Q: A tryptophan in a loop near the target's N-terminus stands out in an otherwise mostly helical site. The target is a UBC core domain-containing protein, or one domain of it: MEWHHSRTLQGNQFTIQTNFENRIYSLYIECGPNYPQTPPILKFNNKCNLPCVNQGNGRVDNLNLLKNWKETTTIEHLLTAIKQEMVANKGLKQPPEDAYY

The starting binder is a nanobody: QVQLQESGGGLVQAGGSLRLSCAASGSISSIKIMGWYRQAPGKEREFVAGILSDGFTTYADSVKGRFTISRDNDTVYLQMNSLKPEDTAVYYCAAGHDFLAIGPDEMDYWGQGTQVTVSS

In silico complex, binder last:
Amino acid sequence: MEWHHSRTLQGNQFTIQTNFENRIYSLYIECGPNYPQTPPILKFNNKCNLPCVNQGNGRVDNLNLLKNWKETTTIEHLLTAIKQEMVANKGLKQPPEDAYY
Amino acid sequence: QVQLQESGGGLVQAGGSLRLSCAASGSISSIKIMGWYRQAPGKEREFVAGILSDGFTTYADSVKGRFTISRDNDTVYLQMNSLKPEDTAVYYCAAGHDFLAIGPDEMDYWGQGTQVTVSS
Repeated sequence: MEWHHSRTLQGNQFTIQTNFENRIYSLYIECGPNYPQTPPILKFNNKCNLPCVNQGNGRVDNLNLLKNWKETTTIEHLLTAIKQEMVANKGLKQPPEDAYY
Repeated sequence: QVQLQESGGGLVQAGGSLRLSCAASGSISSIKIMGWYRQAPGKEREFVAGILSDGFTTYADSVKGRFTISRDNDTVYLQMNSLKPEDTAVYYCAAGHDFLAIGPDEMDYWGQGTQVTVSS
């Protein structure tokens, strides 16, 4: 199963989807003008209960790759790390499927 | 077709070290991720460590700082240091075509497993 993504205008913003707990989660990714010197912004649209996700706004901010950002880190690396967090936390109760930030 | 063969398991005292090897053969050019999983008696198979084709590594929280995954050509290794009795499990090598499919139900190929037993 692969992340399914759609492009946004200008190619610096992305939305990508993955399955988790039999639901489809949508993740917004924005690569700012200084990317890759600075990290991208990653934000879940669906409410997603994971330690790395801010429960107030959906931002992925408590993720070591983002906190210790390197220019060589790729979007693939970030998505792999987030998916590992999902697999590691599959036992956490998730908000209702129709809950969004 | 991809074949995976683990080796290096065994019995070790707590605090000790083991190094597991996984030799991959067959049509391996399309493999994007290889990894190690483990299954203790009565428990579900769980992710331990993974390595992407570009060398990027990721680890379960329970093994960070103690285990190191690495790759040399078609062979993936798991160096296990500071072993604890709770690390006792059958360790499986796995490989997948999708670097985002790291759940145990999502990997495409599996080895037969190697037993690691850590005695106290």

How do they meet?

A: Every structure here is a model, and every effect on binding is predicted from those models, not measured. Numbering is sequential along each chain, not an antibody scheme.

In the binder's CDR3, L100 lies against that tryptophan, target W3, and against L79, while binder E106 forms a salt bridge with target K83. In CDR2, D54 hydrogen-bonds to target H77. From the framework, F47 rests on target Q84 and E44 pairs with target K90. Each trial modifies the best design so far, the incumbent, and is compared with it.

Q: True or false: F56L would boost the binder's affinity.

A: False; predicted affinity drops sharply. F56, in CDR2, rests against target L65 and H77, while the leucine variant cannot be placed reliably. A smaller, branched side chain probably cannot replace the ring's flat surface.

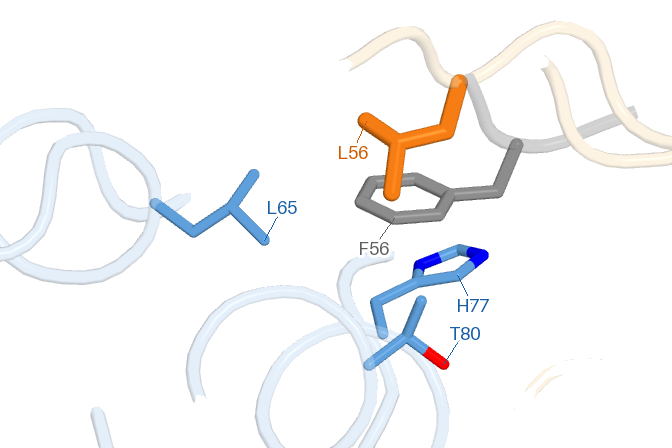
F56L, with the old side chain gray, the new one orange, and target L65, H77 and T80 blue. In every panel, a dashed line is a polar contact in that particular model; a bond that most other predictions lack is treated as absent in the text.

Q: Is L52N a favourable change?

A: No, it is predicted to be unfavourable. L52, in CDR2, only grazes target H77 and T80. The polar asparagine leaves the binding arrangement uncertain, which such light contacts hardly explain.

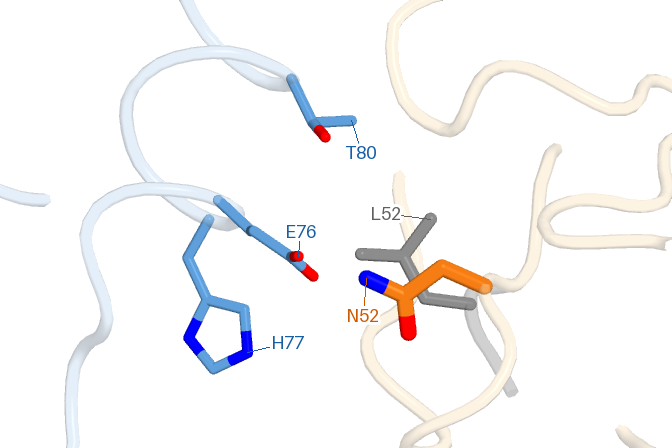
L52N beside target E76, H77 and T80.

Q: Is binding impaired by A101L?

A: Yes, modelled binding is impaired. A101, in CDR3, has no consistent target contact, and the variant has no dependable placement. The extra bulk may disturb the loop.

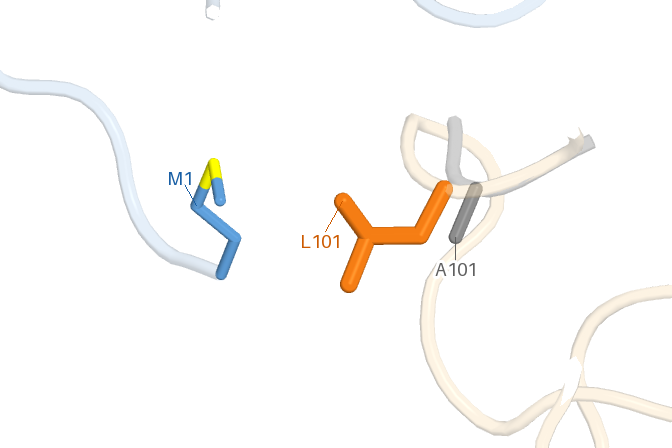
A101L with target M1.

Q: Does L52F make the association less stable?

A: Yes, it is predicted to be much less stable. Leucine's light touch on target H77 and T80 gives way to an uncertain arrangement. Since asparagine also loses, this position may need both moderate size and nonpolar character.

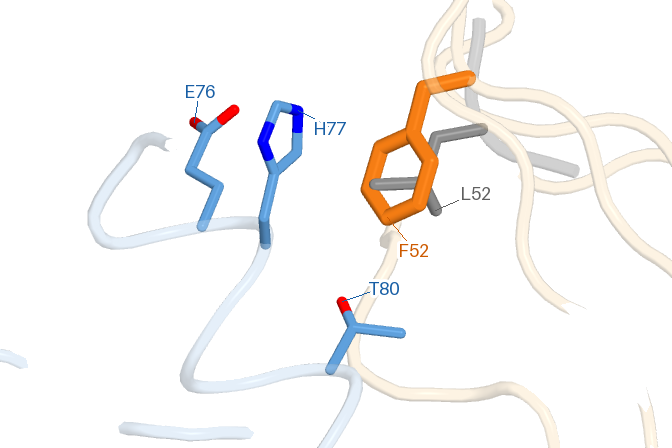
L52F near target E76, H77 and T80.

Q: True or false: D98P would raise affinity.

A: False; computed affinity falls steeply. D98, in CDR3, touches target E2, so removing its like charge might seem helpful, yet the variant has no reliable placement. Proline restricts the backbone and lacks an amide hydrogen, which may distort the loop.

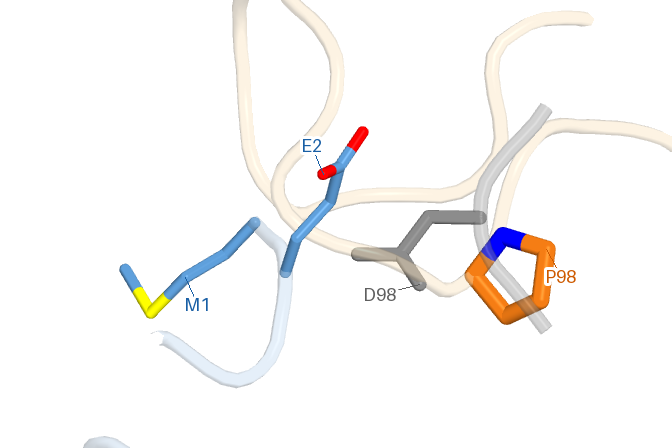
D98P laid onto the earlier design's pose, with target M1 and E2.

Q: Could you say whether I102Y favours binding?

A: The prediction is unfavourable. I102, in CDR3, sits against target K83 and Q84, while tyrosine's contacts are uncertain. Its larger ring may fit poorly against this helix.

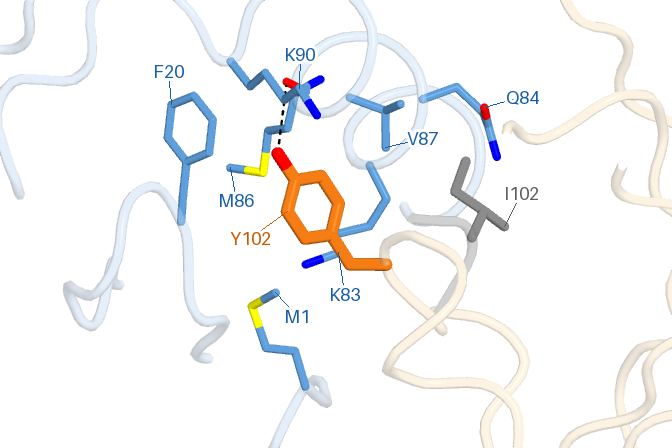
I102Y among target residues including F20, K83, Q84 and V87.

Q: Does D105G impair binding?

A: Not at all; predicted binding is enhanced, and D105G enters the incumbent. Neither residue at this CDR3 position steadily contacts the target, but binder L100 gains a backbone hydrogen bond to target K83. Glycine's flexibility, or the loss of charge, may let the loop settle differently.

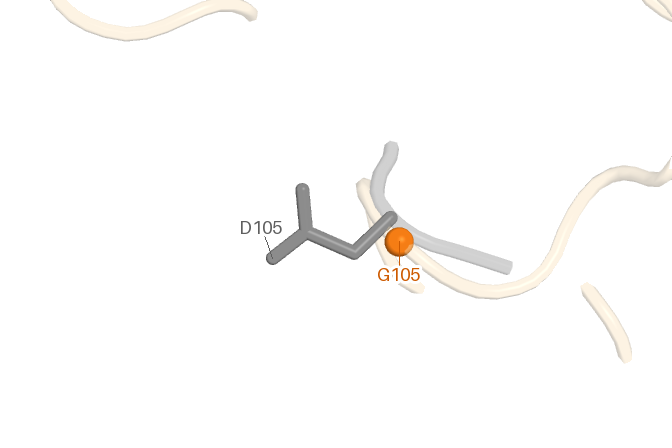
D105G, with no target residue close enough to draw.

Q: Does F56L/Y59F destabilize the association?

A: Yes, greatly, by prediction. In the incumbent, F56 contacts target L65, H77 and T80, and binder Y59 has a backbone hydrogen bond to target Q84. The variant's arrangement is unresolved. F56L could account for the loss, given its earlier result, so the effect of removing Y59's hydroxyl is unknown.

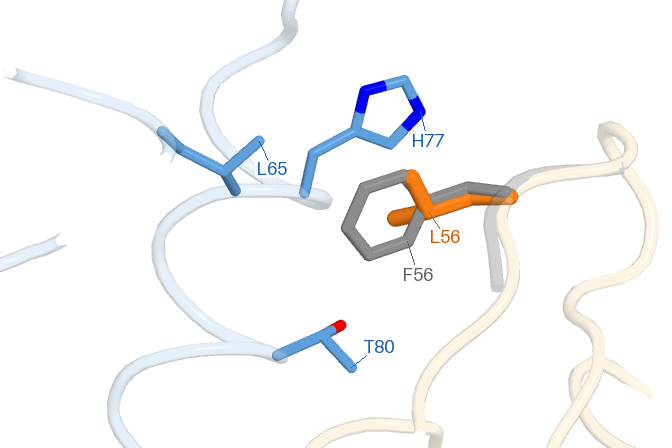
F56L laid onto the earlier design's pose, with target L65, H77 and T80.

Q: True or false: L52M/L100F would improve affinity.

A: False; expected affinity is far lower. Binder L52 skims target H77 and T80, while L100 nestles among target W3, L79, T80 and K83. No trustworthy placement emerges for the variant. Phenylalanine may crowd that spot, but neither substitution can be blamed alone.

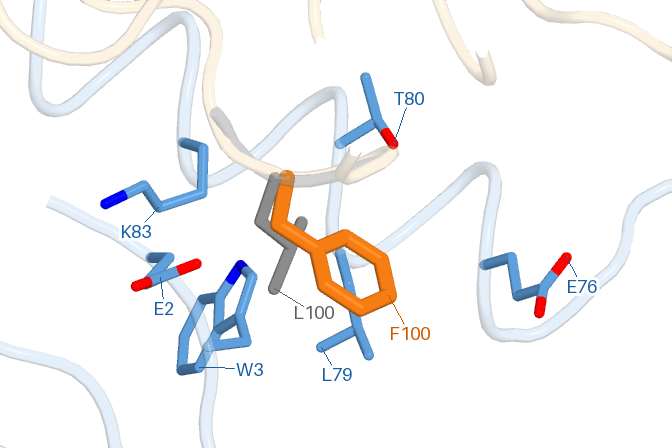
L100F among target residues including W3, L79, T80 and K83.

Q: Is F99Y favourable for binding?

A: No, it is modelled as strongly unfavourable. This CDR3 ring keeps its contacts with target E76 and L79, and the residue gains a backbone hydrogen bond to T80. However, binder L100 loses its bond to target K83. Accommodating the added hydroxyl may shift the loop.

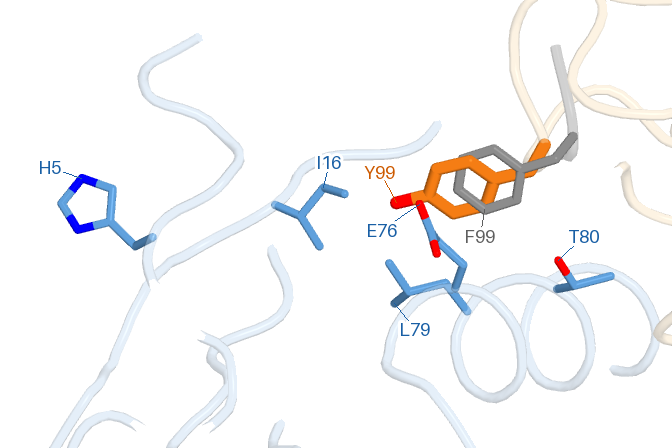
F99Y with target H5, I16, E76, L79 and T80.

Q: Is binding impaired by P104Q?

A: Yes, predicted binding weakens. P104, in CDR3, brushes target V87, whereas glutamine brushes K90, and the bond between binder L100 and target K83 again disappears. Proline's rigidity may help hold the loop's shape here.

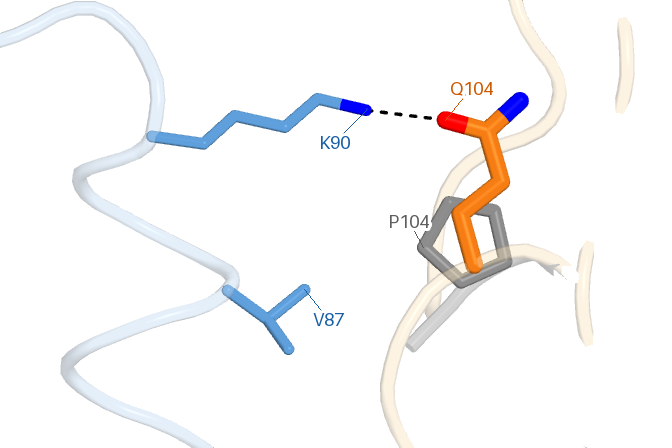
P104Q beside target V87 and K90.

Q: Does G103E make the complex less stable?

A: No, it is computed to be more stable, so G103E is carried forward. Glycine scarcely reaches target V87. Glutamate lies against it and forms a salt bridge with target K90, which loses its pairing with binder E44. Combining nonpolar contact and charge pairing in CDR3 plausibly outweighs that loss.

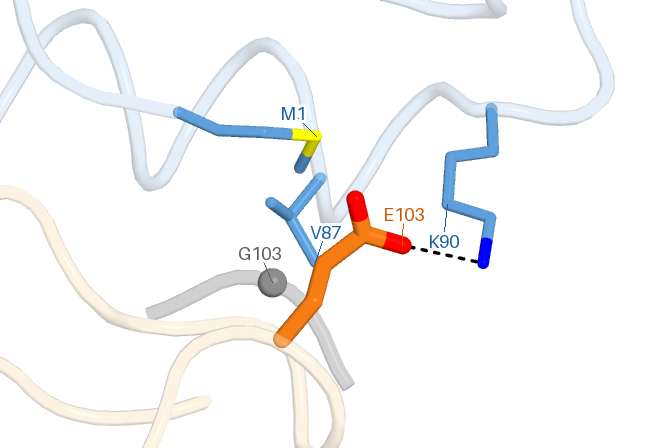
G103E with target M1, V87 and K90.

Q: True or false: L100V would boost affinity.

A: False; predicted affinity falls a long way. Valine still touches target W3 and L79 and adds T80, but the backbone bond to K83 goes, as does binder I102's contact with target Q84. The shorter, beta-branched side chain may pull the loop out of position.

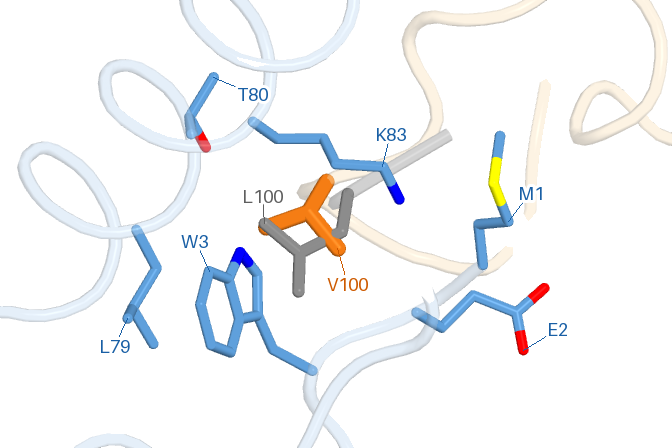
L100V near target residues including W3, L79, T80 and K83.

Q: Is F56L favourable in the present incumbent?

A: No, it remains highly unfavourable in the predictions. The ring's contacts with target L65, H77 and T80 give way to an uncertain arrangement. The CDR3 gains apparently do not make it dispensable.

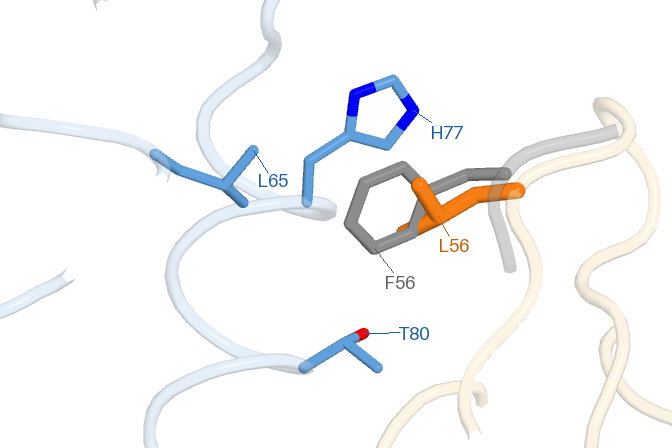
F56L beside target L65, H77 and T80.

Q: Is binding impaired by S53R/T58V?

A: No, modelled binding improves, and both CDR2 substitutions join the incumbent. Position 53 has no lasting target contact before or after. At 58, a faint touch on target T80 becomes firmer packing, plausibly because a methyl replaces threonine's hydroxyl. Binder F99 gains a backbone hydrogen bond to T80, while binder I102 loses contact with target Q84. Neither substitution can take the credit alone.

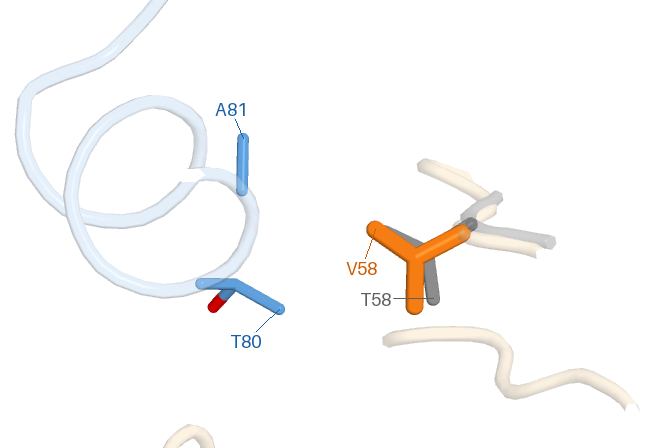
T58V with target T80 and A81.

Q: Does S30G make the association less stable?

A: No, predicted stability is about the same, and the incumbent keeps S30. Neither serine nor glycine at this CDR1 position consistently touches the target.

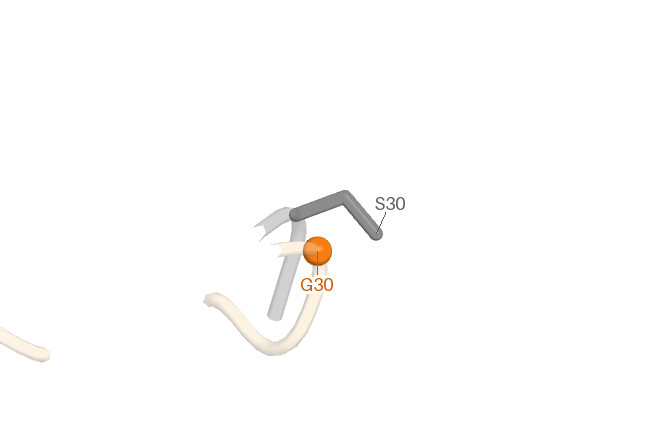
S30G, with no target residue near enough to show.

Q: True or false: L100Y would increase affinity.

A: False; computed affinity goes down. Tyrosine keeps target W3 and reaches E2, but gives up L79 and K83, including the backbone bond. Binder D54 also stops resting against target H77. The ring seems too large for the space leucine fills.

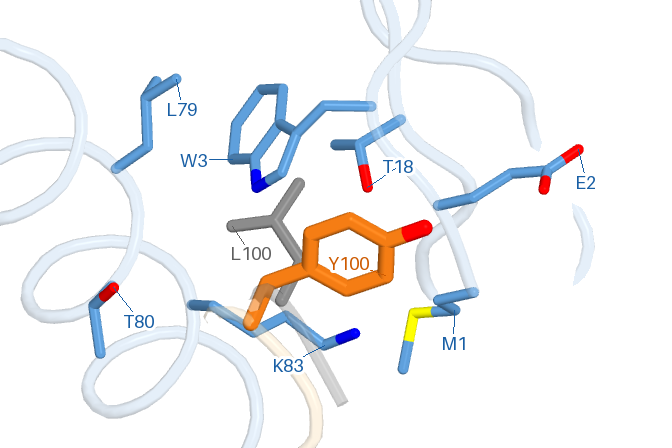
L100Y among target residues including E2, W3, L79 and K83.

Q: Which design is best overall?

A: The one carrying S53R/T58V/G103E/D105G, predicted to bind far better than the start, with a confidently modelled interface: QVQLQESGGGLVQAGGSLRLSCAASGSISSIKIMGWYRQAPGKEREFVAGILRDGFTVYADSVKGRFTISRDNDTVYLQMNSLKPEDTAVYYCAAGHDFLAIEPGEMDYWGQGTQVTVSS

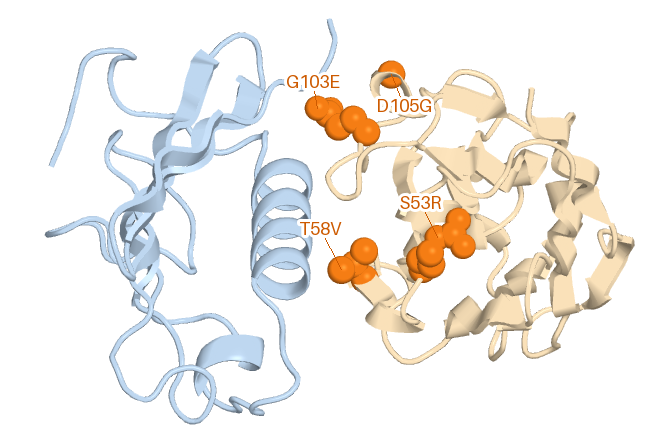
The whole final complex, with the target pale blue, the binder pale orange, and side chains that differ from the start as orange spheres.

Q: What does this target want from a binder?

A: The predictions favour closely fitted nonpolar side chains from CDR2 and CDR3, with acidic partners for the target's lysines. In CDR2, that means phenylalanine at 56 against target L65, H77 and T80, and leucine at 52. Valine at 58, against T80, is favoured in company with arginine at 53.

In CDR3, they favour phenylalanine at 99 against target E76 and L79, leucine at 100 against W3 and L79 with its backbone bond to K83, and isoleucine at 102 against K83 and V87. Glutamate at 103 suits target V87 and K90, while proline at 104 and glycine at 105 probably support the loop's shape. Binder E106 pairs with target K83, D54 bonds to target H77, and F47 and Y59 meet target Q84, though no trial isolates their roles.

The predictions argue against leucine at 56, asparagine or phenylalanine at 52, proline at 98, and shrinking or enlarging L100. They also disfavour the bulkier replacements at 99, 101 and 102, and glutamine at 104. A new contact is worth judging by what it displaces elsewhere in the loop.